# Mutating a minibinder against a Spy/CpxP family chaperone

The target is a Spy/CpxP family protein refolding chaperone from Undibacterium.

Target sequence: MKRHQQWIISGLLAAVCSSAAWAQTPPPPPPAEPGHPHHPAGQMDMEKWHEKARERMAKRQAELHDQLKITAAQEGVWKTFIQSMEPKMPPKPRDPHEMDKLNAVERMEKNLDGMREHQAQMQTRLTAMKNLYAALNPEQQKIFDEQHKRIKKEMQDRMAKQMMRRDPPAPDRP

Starting binder sequence: PSLLEQMIDAIDNSPNPELQRLNNLLYIVVRFAPPPEDEEEMSEEEREDQEFVDEQLRIITERIARIVEEERAAQ

Co-folded model of the target and the binder:
Amino acid sequence: MKRHQQWIISGLLAAVCSSAAWAQTPPPPPPAEPGHPHHPAGQMDMEKWHEKARERMAKRQAELHDQLKITAAQEGVWKTFIQSMEPKMPPKPRDPHEMDKLNAVERMEKNLDGMREHQAQMQTRLTAMKNLYAALNPEQQKIFDEQHKRIKKEMQDRMAKQMMRRDPPAPDRP
Amino acid sequence: PSLLEQMIDAIDNSPNPELQRLNNLLYIVVRFAPPPEDEEEMSEEEREDQEFVDEQLRIITERIARIVEEERAAQ
Repeated sequence: MKRHQQWIISGLLAAVCSSAAWAQTPPPPPPAEPGHPHHPAGQMDMEKWHEKARERMAKRQAELHDQLKITAAQEGVWKTFIQSMEPKMPPKPRDPHEMDKLNAVERMEKNLDGMREHQAQMQTRLTAMKNLYAALNPEQQKIFDEQHKRIKKEMQDRMAKQMMRRDPPAPDRP
Repeated sequence: PSLLEQMIDAIDNSPNPELQRLNNLLYIVVRFAPPPEDEEEMSEEEREDQEFVDEQLRIITERIARIVEEERAAQ
């Protein structure tokens, strides 16, 4: 469980950083020296953020637990649901140099393994969600559905906010 | 349609595995992040949480936008 939580933060940031660092601003000048430890310092900061993020995620989980008024009889399915919602370790640690060493067949195999693992994660989440939902009474189900709708709307709102920062509107609005 | 509208449609409907992975990552970040609140009422810990979450959202959103732009350019 502790390694699983560490993987959540490391997997998230590594995957997104490899794709995102280059799109909006010209890169800064090359790092001063090849030996300068940009990566290790960044990892230490991520581990600190991971622990804080895990604590904050636990607070949100506790808030939903209280809003649903999860009973003692429901705690088992609740715990399984929360565990299923945590991101699992990627099929492989995100190391760009490891991917560069793979030949075409090996890359295709890794891609397929990743798809299979993602599908298995989604199946596990669906099963856990079905089991929780079935154990909820109608009032609890209504609260759960309202939270799901709120999260979907919030995803869209937060994407919109980030897009405003990426490509702010022209000074003279139509 | 706007790029944002295309992104919303793509994460809901595209079979692209990377978009689906990013969609799932976005959902988890939003689901477990603190709700957005006025900055005046946030504790220092909550403000740090929001900064971390905002950075994750920026990275995820930028990657989604880039994939959508690339798919549209290939059309």

Nothing here has been measured: every structure and every effect on binding is a computed prediction.

## Round 1: R31F, P34S and P36M

With R31F, P34S and P36M, the binder is predicted to bind about as well as before. On helix 2, F31 keeps arginine's contact with target I151 and adds M57 and R60. In the following loop, S34 hydrogen-bonds to target R60, which proline only grazes, while M36 finds no lasting partner. The added contacts bring no net benefit, so the starting sequence remains the working design.

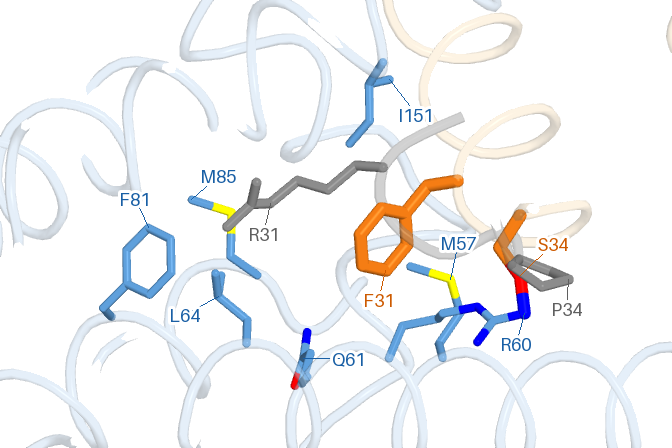
R31F and P34S near target M57, R60 and I151, with old side chains in gray, new ones in orange and target residues in blue. Only one of the repeated predictions is pictured each time, with dashes for its possible hydrogen bonds; only those that persist from model to model count as bonds in the text.

## Round 2: R31M and D49F

The combination of R31M and D49F is predicted to bind better. On helix 3, D49 gives up a salt bridge with target R56, and the new phenylalanine lies against target W49, K52 and R56. Lysine and arginine have long hydrocarbon stems, so a basic patch can plausibly suit a ring. Binder M31 retains target I151, adds M57 and R60, and makes a backbone hydrogen bond to R60. Either mutation could be responsible, and both enter the working design.

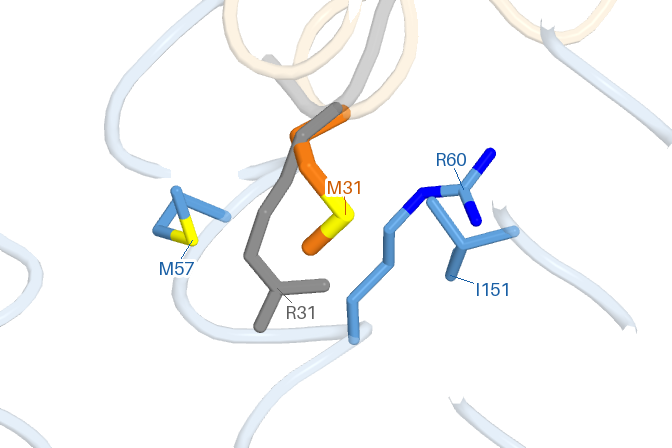
R31M beside target M57, R60 and I151, with the old binder overlaid on the new pose.

## Round 3: F32M

F32M on its own gives a design predicted to bind better. At the end of helix 2, phenylalanine touches target L12, A53 and M57, whereas methionine touches W22 and A53. The binder resettles, gaining backbone hydrogen bonds from M32 to target R56 and from A33 to target R60. The flexible side chain may let this stretch of backbone approach the arginines. F32M is kept.

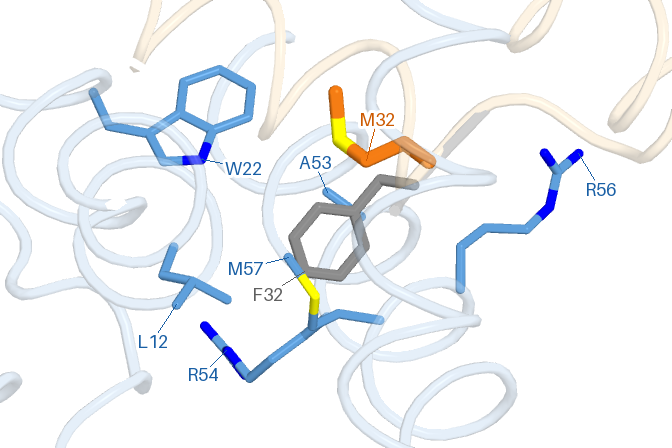
F32M among target L12, W22, A53, R56 and M57.

## Round 4: Y27H and E48L

Y27H and E48L leave predicted binding essentially unchanged. On helix 2, Y27 contacts target A15, S18, I151 and M155 and hydrogen-bonds to the A15 backbone, but histidine retains only M155. On helix 3, L48 meets target W49 more lightly than glutamate does. A new salt bridge between binder E46 and target K52 may offset these losses. Neither mutation is adopted.

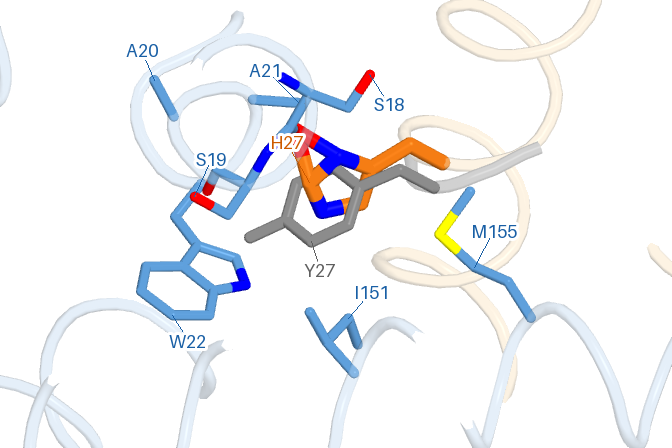
Y27H with target S18, I151 and M155.

## Round 5: I8T, P17Q and V30I

The variant carrying I8T, P17Q and V30I is predicted to bind worse. On helix 1, I8 rests against target Q156, while the smaller, more polar threonine only brushes Q156 and M159. Binder Q17 gains just a faint contact with target M115. I30 keeps valine's partners, but next door binder M31 stops leaning on target R60 and binder M32 loses its hydrogen bond to target R56. The cost could come from either region, and the set is dropped.

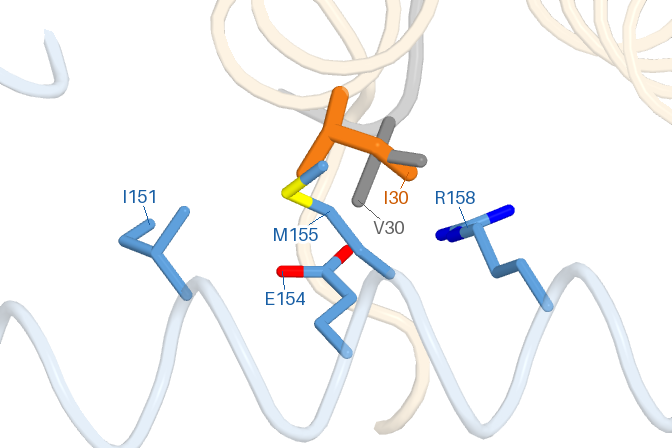
V30I against target I151, E154, M155 and R158.

## Round 6: M7F and N24D

Pairing M7F with N24D makes predicted binding worse. On helix 2, D24 keeps asparagine's hydrogen bond to target H118 and adds a salt bridge with R125. On helix 1, however, M7 spans target M159 and M163, while phenylalanine reaches only M163. Binder T61 and A65 also lose target M163, so the rigid ring may disturb the fit around these methionines. The working design stays as it is.

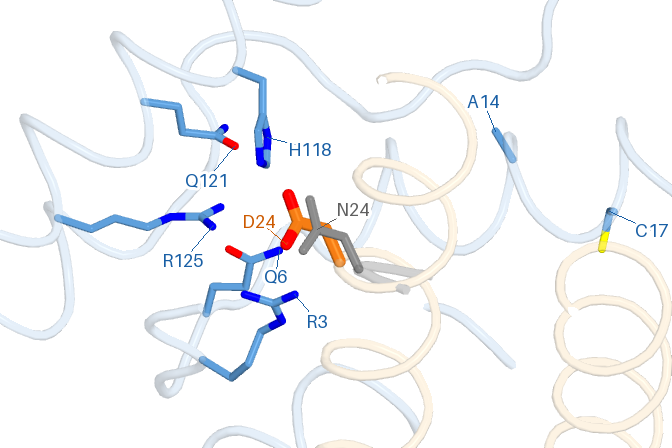
N24D near target H118, Q121 and R125.

## Round 7: D12W, N13W and N24F

With D12W, N13W and N24F, the binder is predicted to bind better. On helix 1, D12's salt bridge with target K152 gives way to a tryptophan that covers K152, M155 and Q156 and hydrogen-bonds to Q156. F24 trades asparagine's hydrogen bond to target H118 for contact with M85, P87 and R125. Both rings probably help by burying more nonpolar surface, though this round cannot separate them. Binder position 13 has no consistent target contact before or after. All three mutations carry forward.

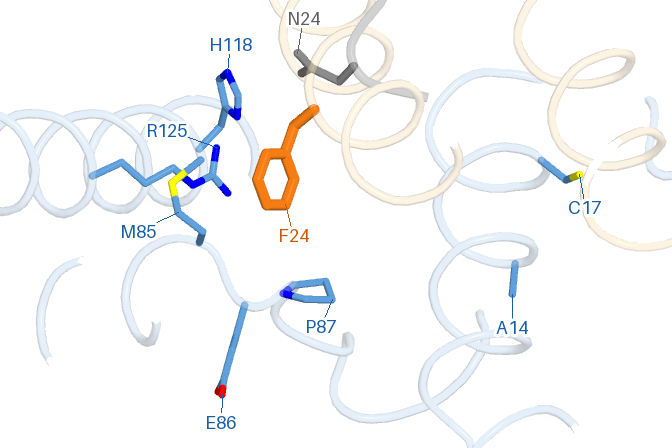
N24F among target M85, P87, H118 and R125.

## Round 8: F24N and E37K

F24N together with E37K is predicted to bind worse. The restored asparagine gives up target M85, P87 and R125 and only skims M122. Binder loop residue 37 does not engage the target with either charge, which points to the missing ring as the likelier cause. The working design keeps F24 and E37.

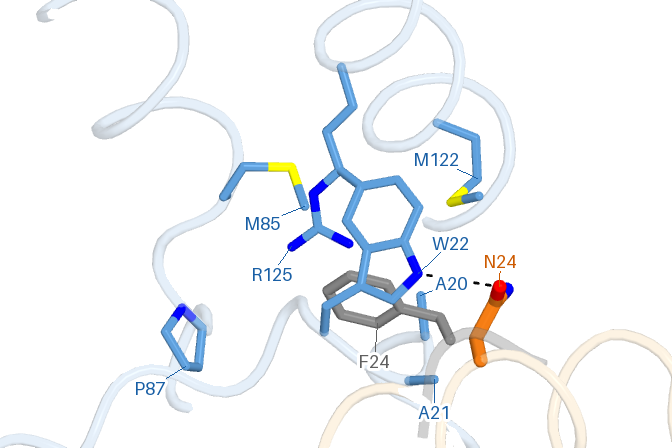
F24N with target M85, P87, M122 and R125.

## Round 9: M7W, F24W and M31H

Predicted binding is far worse with M7W, F24W and M31H. W7 loses target M159, as F7 does in round 6. W24 holds target R125 but loses M85 and P87, suggesting that a larger ring does not necessarily fit this patch. Binder W12 also separates from target Q156. H31 adds target M57 and a backbone hydrogen bond to R60, without rescuing the combination. No single mutation can be blamed, and all are discarded.

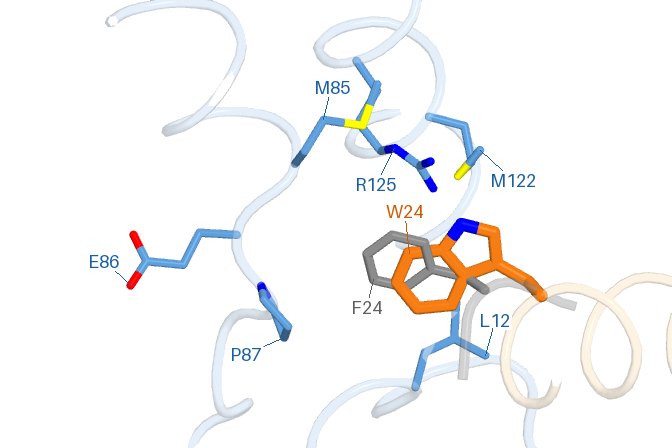
F24W beside target M85, P87 and R125.

## Round 10: R21I, P36E and E71M

R21I, P36E and E71M make little difference to predicted binding. On helix 2, I21 loses arginine's hydrogen bond to target S19, keeps H118 and picks up V16. In the loop, where proline has no regular partner, E36 forms salt bridges with target R158 and K161. Exposed ion pairs often gain little because water competes for both charges, which may apply here. Binder residue 71 stays out of the interface, and nothing is retained.

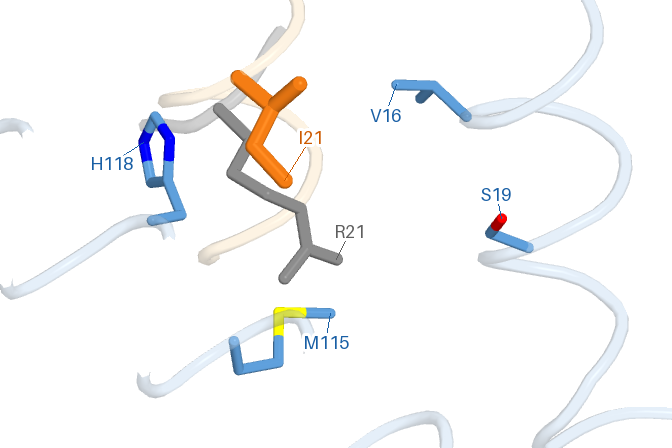
R21I near target V16, S19, M115 and H118.

## Round 11: M7F, L22I and F49L

A binder with M7F, L22I and F49L is predicted to bind far worse. Its placement is too uncertain for new contacts to be read. In the working design, M7 touches target M159 and M163, F49 touches target W49, K52, A53 and R56, and binder L22 has no stable partner on the target. Disturbing two anchors at once is a plausible but unconfirmed explanation. The variant is set aside.

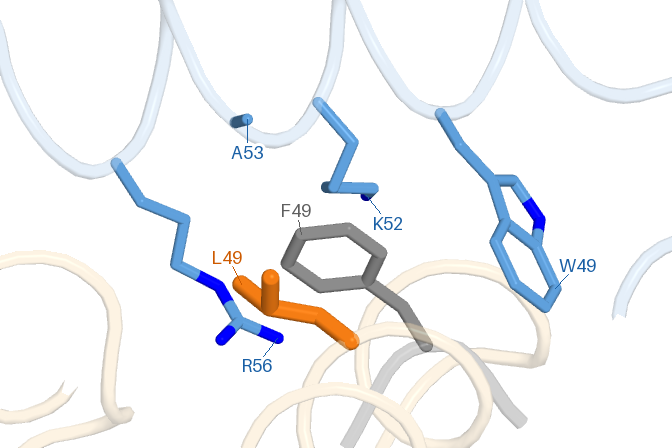
F49L with target W49, K52, A53 and R56, the variant being overlaid on the earlier design's pose.

## Round 12: Y27S and E45D

After Y27S and E45D, the design is predicted to bind worse. Y27 reaches target M85, I151 and M155, while serine reaches only M155. On helix 3, D45 preserves glutamate's salt bridge with target K48, making serine the likelier problem. Yet histidine in round 4 also keeps only target M155, with no overall penalty. Ring bulk may matter, but the contacts alone do not explain the difference. Both mutations are dropped.

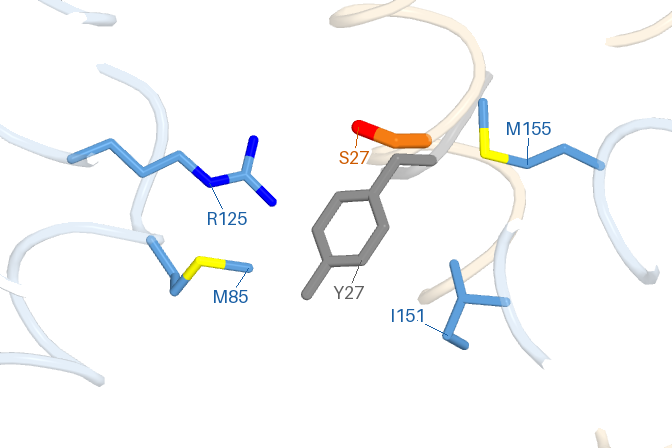
Y27S among target M85, R125, I151 and M155.

## Round 13: R58Y

The R58Y variant is predicted to bind about the same as the working design. On helix 3, arginine hardly reaches target Q162, whereas tyrosine lies along Q162, R165 and R166. Binder E55 also gains a salt bridge with target R165. Why these additions bring no benefit is unclear, and R58 stays.

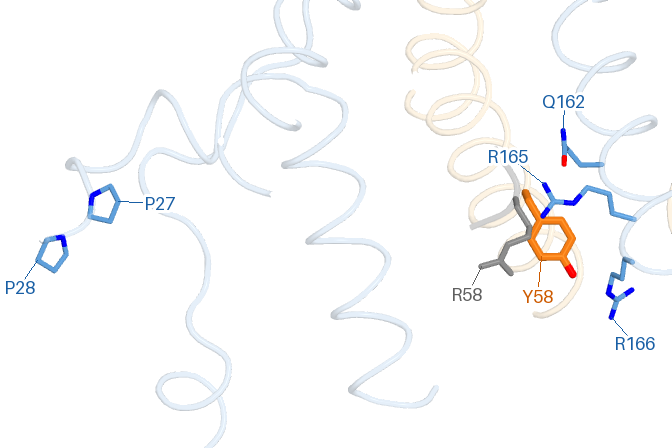
R58Y alongside target Q162, R165 and R166.

## Round 14: L26K, P36L and E37L

Combining L26K, P36L and E37L makes predicted binding far worse. On helix 2, K26 still meets target M155, but places a charge where leucine offers a nonpolar surface. The two loop positions, previously free, now touch the target: L36 at R158 and L37 faintly at K161.

Binder helix 1 also changes partners, losing contacts with target M159, A160 and M163 and gaining others with M122, L126 and M129. The lysine, the greasier loop or both may drive this rearrangement. None of the three is kept.

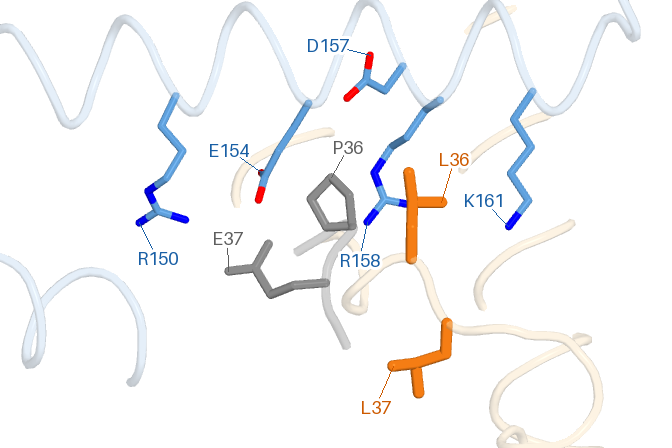
P36L and E37L near target E154, D157, R158 and K161.

## Round 15: I8F, F24N and L25E

With I8F, F24N and L25E, the binder is predicted to bind worse. F8 keeps isoleucine's partners, target Q156 and M159. N24 leaves the target's M85, P87 and R125 patch for A14 and the backbone of A15, while binder E25 swaps a glancing contact with target V16 for equally light ones with A20, A21 and Q24. Binder W12 loses target Q156 and binder Y27 loses target M85, so the disruption seems to spread. The working design is unchanged.

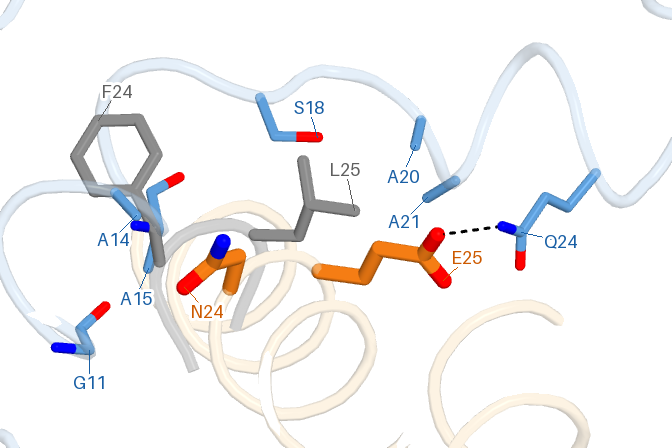
F24N and L25E with target A14, A15, A20, A21 and Q24.

## Round 16: F24N

F24N alone is predicted to bind worse. In place of the ring's contacts with target M85, P87 and R125, asparagine only grazes H118, M122 and R125. The binder stays in the same pose and no other mutation is involved, making this the cleanest evidence that F24 contributes. The phenylalanine is retained.

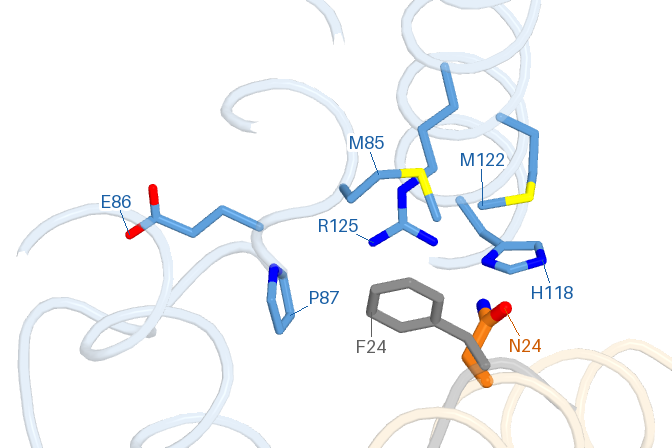
F24N beside target M85, P87, H118, M122 and R125.

## The resulting design

The best design overall comes from round 7 and carries D12W, N13W, N24F, R31M, F32M and D49F. It is predicted to bind far better than the starting binder, with a confidently modelled interface.

Final binder sequence: PSLLEQMIDAIWWSPNPELQRLNFLLYIVVMMAPPPEDEEEMSEEEREFQEFVDEQLRIITERIARIVEEERAAQ

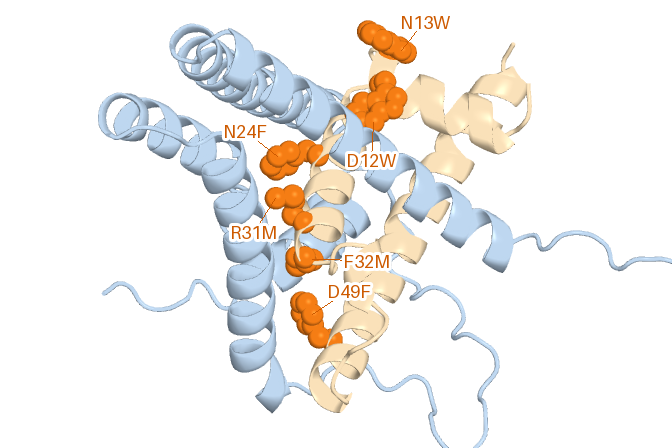
The whole final complex, with the target in pale blue, the binder in pale orange and side chains that differ from the start as orange spheres.

## What this target wants from a binder

The predictions favor nonpolar side chains fitted against the target's methionines and the stems of its basic residues. On binder helix 2, the best-supported choices are F24, against target M85, P87 and R125, and a flexible M32, where the nearby binder backbone hydrogen-bonds to target R56 and R60. Each is backed by a single-mutation comparison. Between them, binder L26, Y27 and V30 cover target M155.

On binder helix 1, M7, I8 and I11 gather around target M159, and the large W12 ring covers target K152, M155 and Q156. On helix 3, aromatic F49 and F52 meet target W49, while acidic E45 pairs with target K48, and E62 and E69 with target R166. Binder W12, M31 and F49 each arrive with other mutations, so their individual value is uncertain, and W13 has no evident interface role.

The predictions argue against asparagine at binder position 24. They also disfavor every combination with an aromatic residue at position 7, along with those containing I8T, F24W, L26K, Y27S or F49L, although none of these is tested alone. Extra contacts are not enough in themselves: those added at binder positions 36 and 58 bring no predicted gain in the variants tried.